# Designing a nanobody against a ParB/Sulfiredoxin domain-containing protein

The target is a ParB/Sulfiredoxin domain-containing protein from Actinomycetota.

Target sequence, possibly one domain of the protein: MVAMVDFMSLEEQVDKDFTVARRRAWLRGLVRRVWGKAGGGKLLAFQEMRRSLGASGGIARGRSTVELERIVGSDGKSDWFDERFMPLRGLSRERWKRIDRALRLGAELPPVSLYKLGDAYFVRDGHHRVSVARFHGAEWIDAEVTEFWSPRAPEAPAPAREHPTGAATALAL

Starting nanobody, numbered sequentially along the chain: EVQLVESGGGLVQAGGSLRLSCVASGIGANLNFMAWYRQPPGNERDWVATILLRTLFYADSVKGRFTVSRDNAKNTLYLQMNSLEPEDTATYYCWDMNKDIWGQGTLVTVSS

This is the structural model for those sequences.
């Protein structure tokens, strides 16, 4: 451990977090440019997936806790983030930092809005919250889920069965 | 670089079966977001099936006759095609939707 005088203000911590998040995205982008697509993928675009799978309807499933690893894409704003939701140049630095500051102060963030297709989720609203949560290594995020149904899936969507019990976003800071 | 190589195509009588393979190789290869497409001679490319994480989707024209599976240990995607019809004649391609990489294709010809 470095000496006890190594303190940063909250604003310095938040600014460093954004800088690190941007550097992660930049490094991944560099690897992709050098090795082409072998260096990484992209966020899936919800409207392209919906159209290709013939998905329709939008059935509100209510609030649930969703694994961040199942969030694989976005409805719009796919160019704001890399495949791990780290920020690219199109993203508002100030909004990302505001959310990060709230999280570091122990505030509970409002649920994000997700679209669901099969096992996968796509961010409709709350992209910055997903990005910040991923940056801090969260496993779960609270969401309002709208499920789309494809007649081409092996079975019709089940009725809403449950909300996951009690799991909340946990952060180790 | 990730590469996809299809195999298993050939000539088969109507009512027969074939199994196609798509081997993914290279750093970063995985089978989480894969699709099968086919291109009949002289026609547009048609969607056949998709894997989105663990969920499988099939086109109506192949539902019940075709089955997608994968072997993650071998990084291999399979398309089992049963009850083949002449209308199934096409070049079959696998596609990594996340990386936007296509295989070279494998030709399936179903004779009357």
């Amino acid at each position: 451990m470095v000496a006890m005088v190594d303190f940063m203000s909250l604003e310095e911590q938040v600014d460093k977090d954004f800088t690190v998040a941007r550097r992660r995205a930049w490094l991944r982008g560099l690897v992709r440019r050098v090795w082409g697509k072998a260096g990484g993928g992209k966020l899936l675009a919800f409207q392209e997936m919906r159209r290709s799978l013939g998905a329709s309807g939008g059935i509100a499933r209510g609030r649930s806790t969703v694994e961040l690893e199942r969030i694989v894409g976005s409805d719009g704003k796919s160019d704001w983030f890399d495949e791990r939701f780290m920020p690219l140049r199109g993203l508002s630095r100030e909004r990302w930092k505001r959310i990060d500051r709230a999280l570091r102060l122990g505030a509970e963030l409002p649920p994000v809005s997700l679209y669901k297709l099969g096992d996968a989720y796509f961010v409709r609203d709350g992209h910055h919250r997903v990005s910040v949560a991923r940056f801090h290594g969260a496993e779960w995020i609270d969401a309002e889920v709208t499920e789309f149904w494809s007649p081409r899936a092996p079975e019709a969507p089940a009725p809403a069965r449950e909300h996951p019990t009690g799991a909340a976003t946990a952060l180790a800071l | 670089e990730v590469q996809l190589v299809e195999s298993g195509g050939g000539l088969v009588q109507a009512g027969g079966s074939l199994r196609l393979s798509c081997v993914a190789s290279g750093i970063g290869a995985n089978l989480n977001f894969m699709a099968w497409y086919r291109q009949p001679p002289g026609n547009e490319r048609d969607w056949v099936a998709t894997i989105l994480l663990r969920t499988l989707f099939y086109a109506d024209s192949v539902k019940g006759r075709f089955t997608v599976s994968r072997d993650n240990a071998k990084n291999t995607l399979y398309l089992q095609m049963n009850s083949l019809e002449p209308e199934d004649t096409a070049t079959y391609y696998c596609w990594d939707m996340n990386k936007d990489i296509w295989g070279q294709g494998t030709l399936v010809t179903v004779s009357s």

All structures and binding changes described here are computational predictions, not experimental observations.

## Trial 1: K99R

The CDR3 replacement K99R is predicted to improve binding. The lysine only grazes the target's G40 and G41, whereas arginine rests against K37 in the preceding helix. Its longer reach and flat guanidinium group may suit this surface better. In CDR2, L52 also gains contact with target L117, and R54 forms a salt bridge with target D119. This variant becomes the working design.

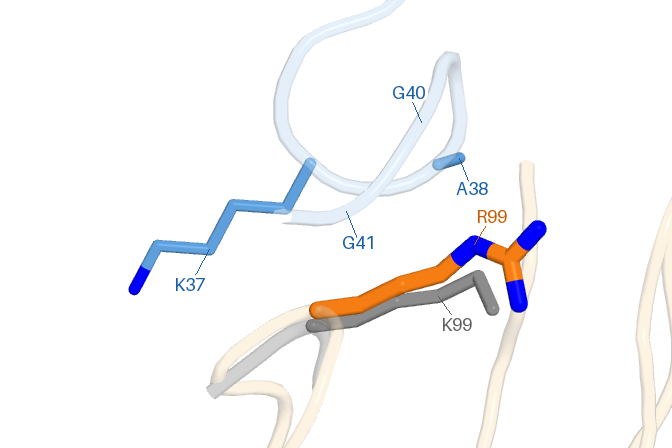
K99R near target K37, A38, G40 and G41, with the old side chain gray, the new one orange and target residues blue. Dashes in these pictures mark polar contacts in a single prediction; the text counts only contacts that most of the models share.

## Trial 2: F57S

F57S, in CDR2, scores far below the working design and is discarded. The phenylalanine lies against the target's helical L53 and its loop residues S150 and A153. With serine, the complex cannot be modelled reliably. A small polar side chain probably leaves bare the surface that the ring covered.

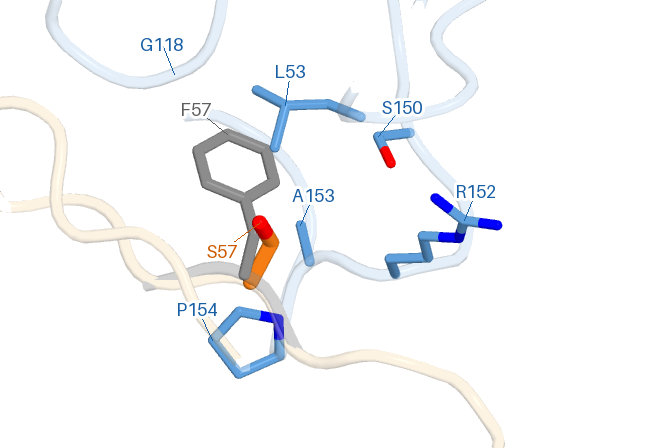
F57S laid onto the earlier design's pose, with target L53, S150, R152 and A153.

## Trial 3: L53F

Replacing the binder's CDR2 residue L53 with phenylalanine is expected to hurt greatly, so leucine stays. It touches target R70, D119 and A120. The ring keeps these partners and adds V72, while binder T55 and F57 also gain interactions. The contacts therefore do not explain the result, although a rigid ring may fit this space poorly.

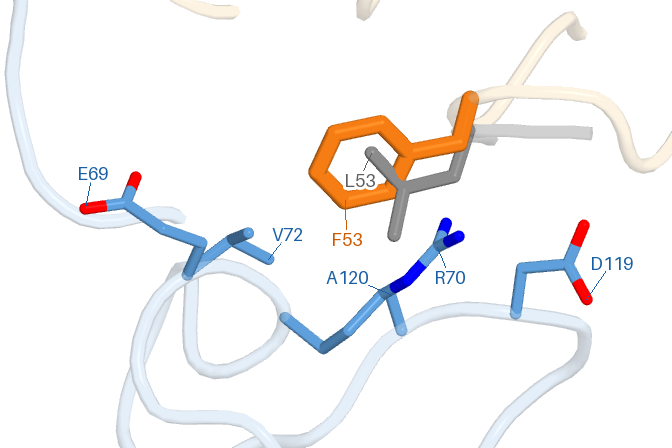
L53F among target R70, V72, D119 and A120.

## Trial 4: L52I and L53W

Together, the CDR2 replacements L52I and L53W are predicted to impair binding severely, and neither is kept. Binder L52 normally meets target M49, L117 and A120, and its neighbor meets R70, D119 and A120. The variant has no dependable bound structure. Tryptophan may be too bulky, as phenylalanine seemed to be, but its effect cannot be separated from that of isoleucine.

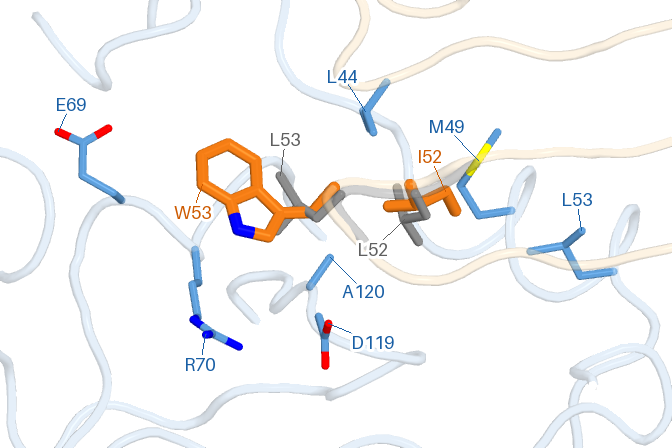
L52I and L53W with target M49, R70, D119 and A120.

## Trial 5: T55V

With T55V in CDR2, the nanobody scores far below the working design, which retains threonine. That residue sits against target G118 and hydrogen bonds to the backbone of D119. Valine touches both but has a methyl in place of the hydroxyl, and the bond disappears. Backbone hydrogen bonds from binder R54 to target D119 and from binder D100 to target K37 go too. Since the two side chains are similar in shape, the hydroxyl is probably what matters.

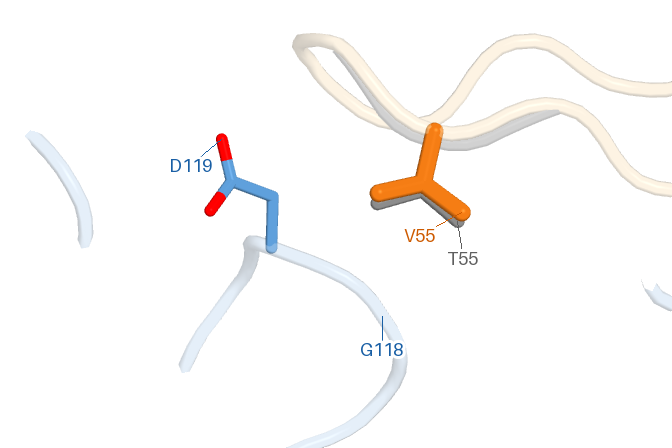
T55V beside target G118 and D119, with the old binder laid onto the new pose.

## Trial 6: T50I

T50I is expected to hurt and is not adopted. Threonine and isoleucine at this CDR2 position both contact the target's L53, so the larger side chain finds no new partner. Elsewhere, binder I27 leaves target W35, while binder E1 reaches A38. These shifts give no clear explanation, but extra hydrophobic bulk does not appear useful here.

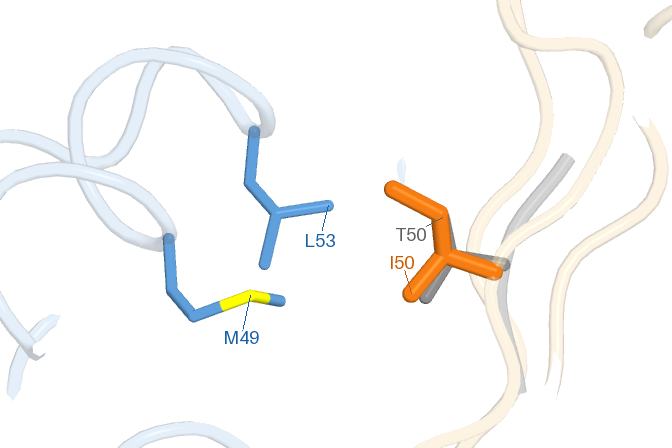
T50I next to target M49 and L53.

## Trial 7: L52Y

A large loss of binding is predicted for L52Y, and the working design keeps leucine. This CDR2 side chain occupies a nonpolar patch formed by target M49 and the strand residues L117 and A120. With tyrosine, the binder's placement becomes uncertain. The patch may have neither room for the ring nor a partner for its hydroxyl.

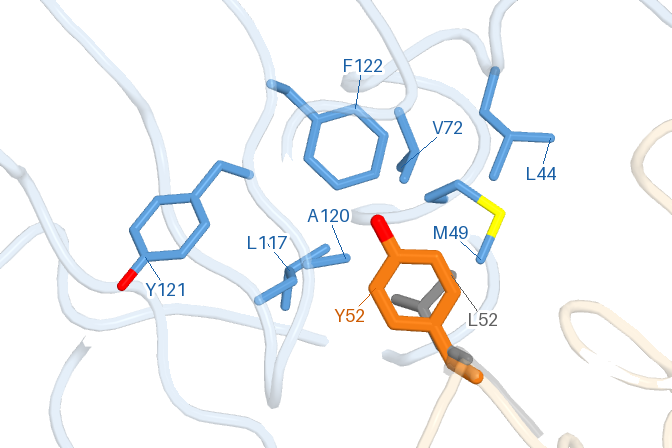
L52Y laid onto the earlier design's pose, with target M49, L117 and A120.

## Trial 8: L56P and N98R

The combination of L56P in CDR2 and N98R in CDR3 scores above the working design. Proline keeps leucine's contact with target P154 and may stiffen the loop, while neighboring F57 gains target L117.

Arginine preserves asparagine's contact with target G41 and its hydrogen bonds to the K42 backbone. It also lies along K42, reaches the acidic E83 and hydrogen bonds to the backbone of V72. A long, positive side chain plausibly suits these target loops, but the gain cannot be assigned to either replacement alone. Both enter the working design.

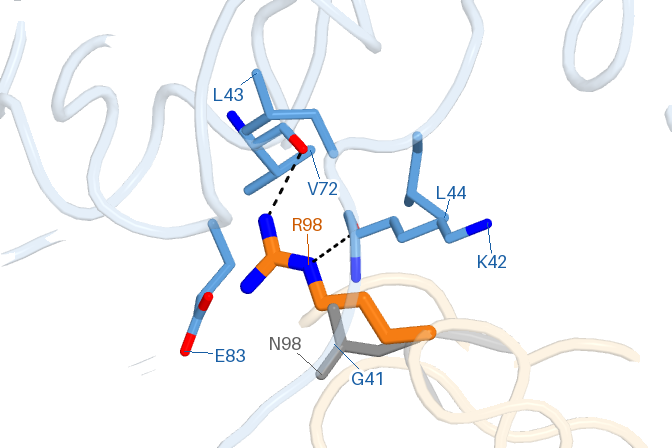
N98R with target G41, K42, V72 and E83.

## Trial 9: L53V

Shortening binder L53 to valine is predicted to impair binding sharply, and the replacement is rejected. Leucine now spans target R70, V72, D119 and A120, of which valine retains only D119. Binder R98 also shifts, exchanging its hydrogen bond to the target's V72 backbone for one to the E83 backbone. Valine seems too short to bridge the site.

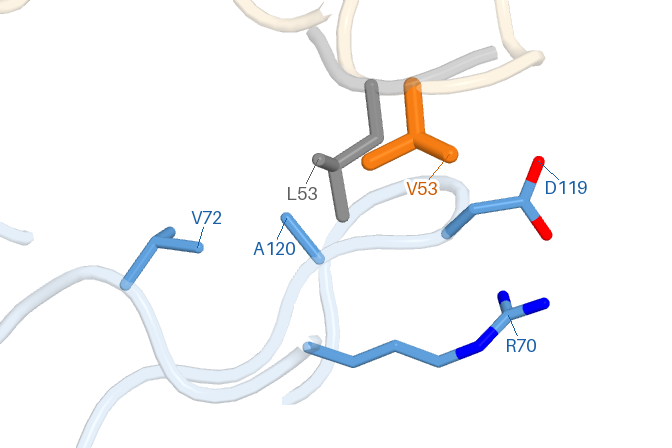
L53V with target R70, V72, D119 and A120.

## Trial 10: L53P

Proline at binder position 53 scores far below leucine, leaving the working design unchanged. Like valine, it loses target R70, V72 and A120, keeps D119, and is accompanied by the same shift of binder R98. Neighboring L52 gains a backbone hydrogen bond with target D119 but loses A120. With both smaller and larger residues faring badly, the position appears to need leucine's particular size and shape.

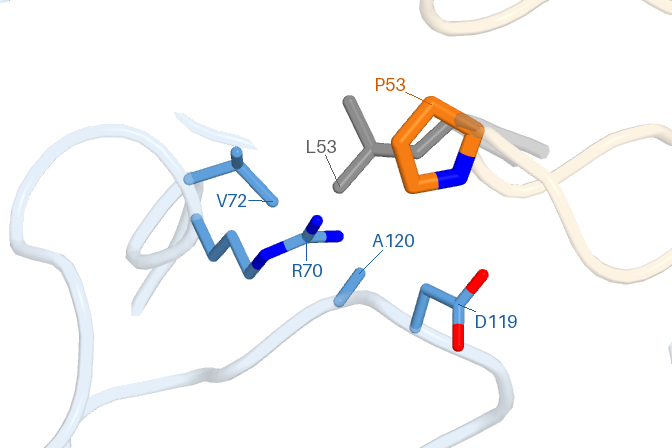
L53P with target R70, V72, D119 and A120.

## Trial 11: I101L

I101L, in CDR3, is expected to help and joins the working design. Both isomers lean on target K37, so the visible differences lie elsewhere. Binder E1 now meets target W35, and both the backbone of binder V2 and R99 hydrogen bond to the target's A38 backbone, although binder L52 loses M49. Moving the side-chain branch outward may let CDR3 and the N-terminus settle against the end of this helix.

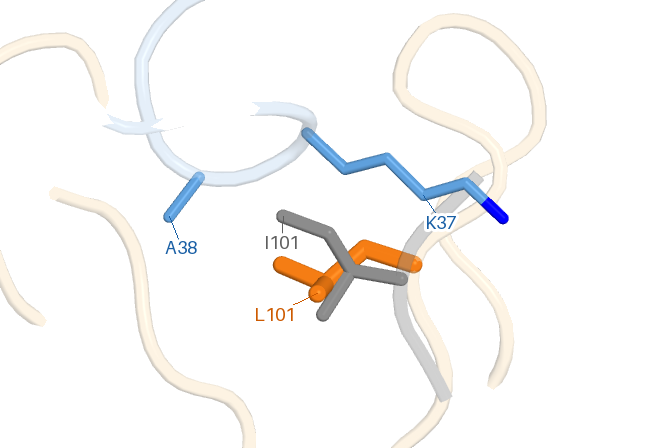
I101L beside target K37 and A38.

## Trial 12: R99N

R99N is predicted to impair binding, so arginine is retained. In the working design it touches target G40 and hydrogen bonds to the backbone of A38. Asparagine merely skims R32 and the stretch from K37 to G40, and the binder's N-terminus loses its interactions with W35 and A38. Although it can donate hydrogen bonds, asparagine is probably too short to stand in for arginine.

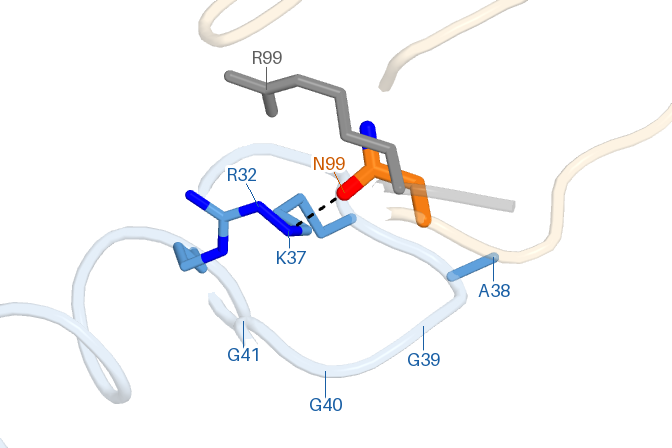
R99N near target R32, K37, A38, G39 and G40.

## Trial 13: T55S and P56I

The CDR2 pair T55S and P56I scores about level with the working design and is not carried forward. Serine keeps the contact with target G118 and the hydrogen bond to the D119 backbone, though it loses a further bond that threonine now makes to D119. Isoleucine only brushes target R152, A153 and P154, where proline sat against P154. Binder F57 loses target L117, and R99 trades its A38 bond for contact with K37. The result fits a need for a hydroxyl at position 55, although the two replacements could be offsetting each other.

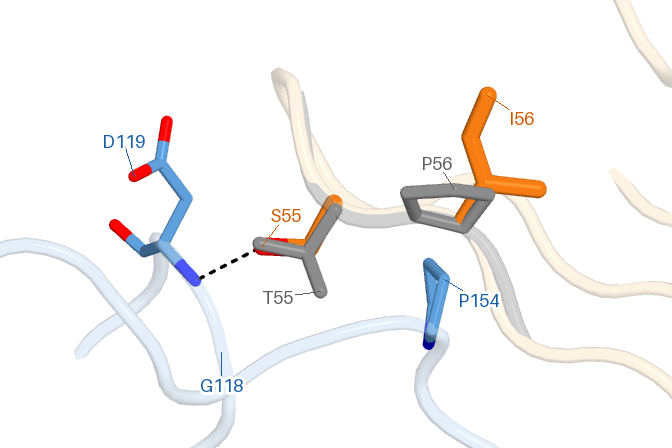
T55S and P56I with target G118, D119 and P154.

## Trial 14: R99G

Removing the CDR3 side chain through R99G is expected to hurt, and the variant is set aside. Glycine lacks arginine's hydrogen bond to target A38 and makes only marginal contact with K37 and G40. Binder E1 and V2 again lose their hold on the target helix. As with asparagine, insufficient reach is a likely cause, and glycine may also loosen the loop.

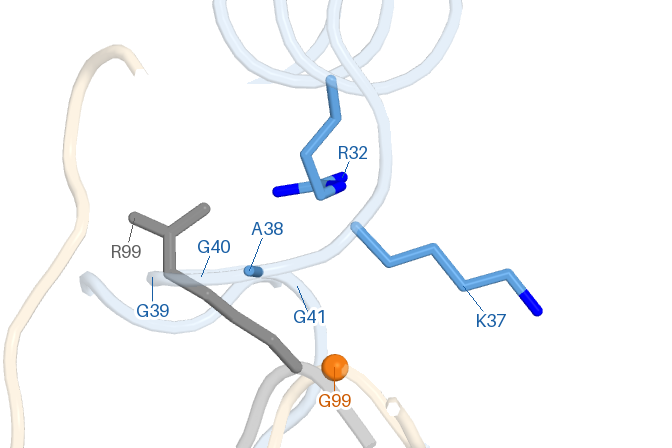
R99G near target K37, A38 and G40.

## Trial 15: M97I

M97I, in CDR3, is predicted to leave binding essentially unchanged. Methionine contacts the target's M49, and isoleucine keeps that partner while adding L44. This nonpolar surface seems to accept either shape, and the extra contact brings no evident benefit. The working design keeps methionine.

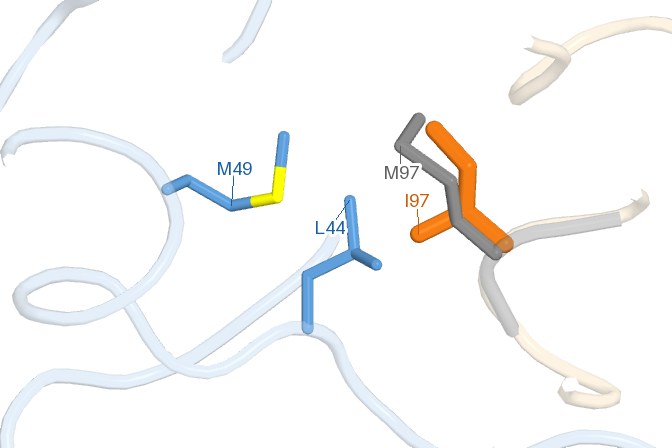
M97I against target L44 and M49.

## Trial 16: T50G

The CDR2 variant T50G scores below the working design and is dropped. Threonine touches the target's L53, whereas glycine has no consistent partner. Binder F57 also loses target L117, and the N-terminus loses W35 and A38. Taken with T50I, this suggests that the position suits a modest side chain, with glycine leaving a gap and isoleucine perhaps crowding it.

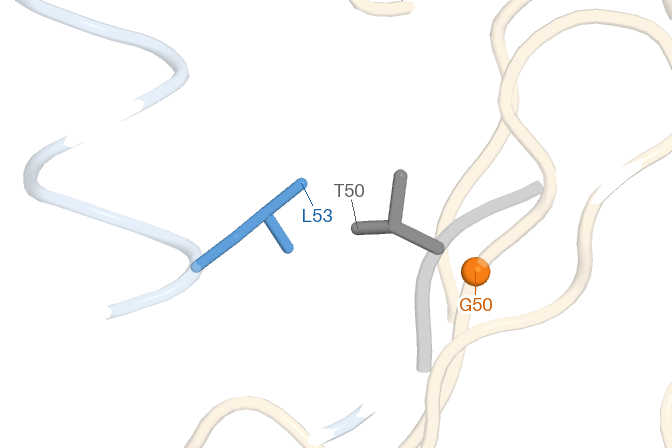
T50G opposite target L53.

## Trial 17: R98D

The CDR3 charge reversal R98D is expected to hurt badly, so arginine stays. It lies against target K42, L44 and V72 and hydrogen bonds to the V72 backbone. Aspartate gives these up, touching G41 and keeping only the backbone-to-backbone bond with K42. Its short side chain cannot donate a hydrogen bond, and its charge may be unwelcome near target E83. This supports a role for position 98 without showing how much N98R contributed in trial 8.

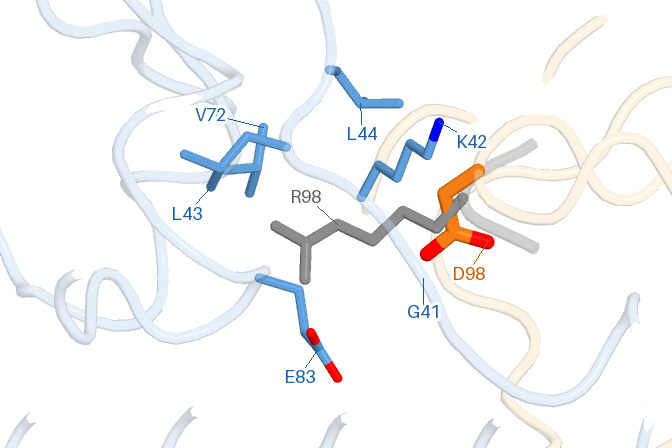
R98D with target G41, K42, L44, V72 and E83.

## Trial 18: R99K

Restoring the original CDR3 lysine with R99K is predicted to impair binding, and the working design stands. Lysine rests on target K37 and A38 but lacks arginine's contact with G40 and hydrogen bond to A38. The N-terminal interactions with target W35 and A38 vanish as well. Positive charge alone thus seems insufficient, which points to the reach and shape of the guanidinium group.

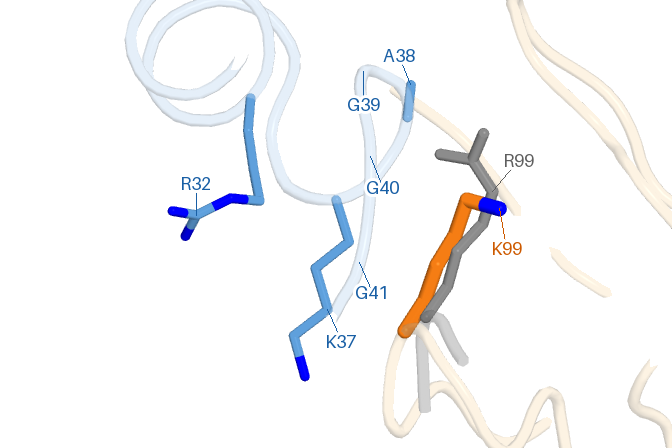
R99K near target K37, A38 and G40.

## What the target wants from a binder

The best design comes from trial 11 and carries L56P, N98R, R99R's arginine from K99R, and I101L. It is predicted to bind far better than the starting nanobody, and its interface is modelled with confidence.

Final sequence: EVQLVESGGGLVQAGGSLRLSCVASGIGANLNFMAWYRQPPGNERDWVATILLRTPFYADSVKGRFTVSRDNAKNTLYLQMNSLEPEDTATYYCWDMRRDLWGQGTLVTVSS

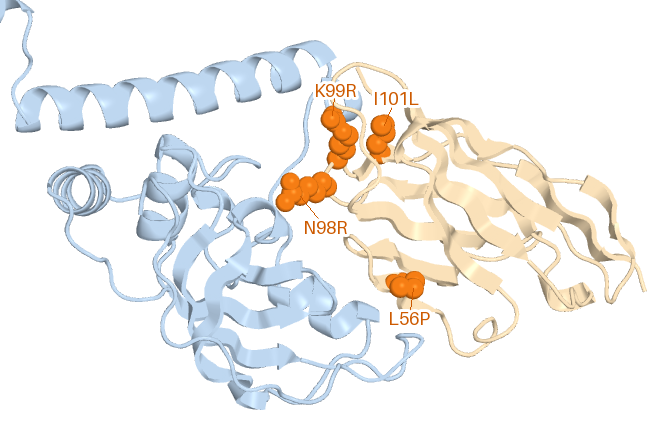
The whole final complex, with the target pale blue, the binder pale orange and side chains that differ from the start shown as orange spheres.

In CDR2, the predictions favor keeping the original fit. Leucines at binder positions 52 and 53 cover the target surface around L117, A120, R70 and V72, and F57 lies between the target's L53 and its S150–A153 loop. Position 55 appears to need a hydroxyl for target D119, and position 50 does best with threonine. Position 56 seems more permissive.

In CDR3, the predictions favor arginine at 98 to reach across target K42, L44 and V72, with arginine at 99 and leucine at 101 against the helix end at K37 and A38. Position 97 accepts methionine or isoleucine. Binder F33, W47, Y58, K63 and D100 also contact the target but were not varied.

The predictions argue against aromatic rings at 52 or 53, short side chains at 53, 57 or 99, loss of the hydroxyl at 55, and aspartate at 98. Throughout, they favor a matching shape and well-placed hydrogen bonds over simply adding contacts.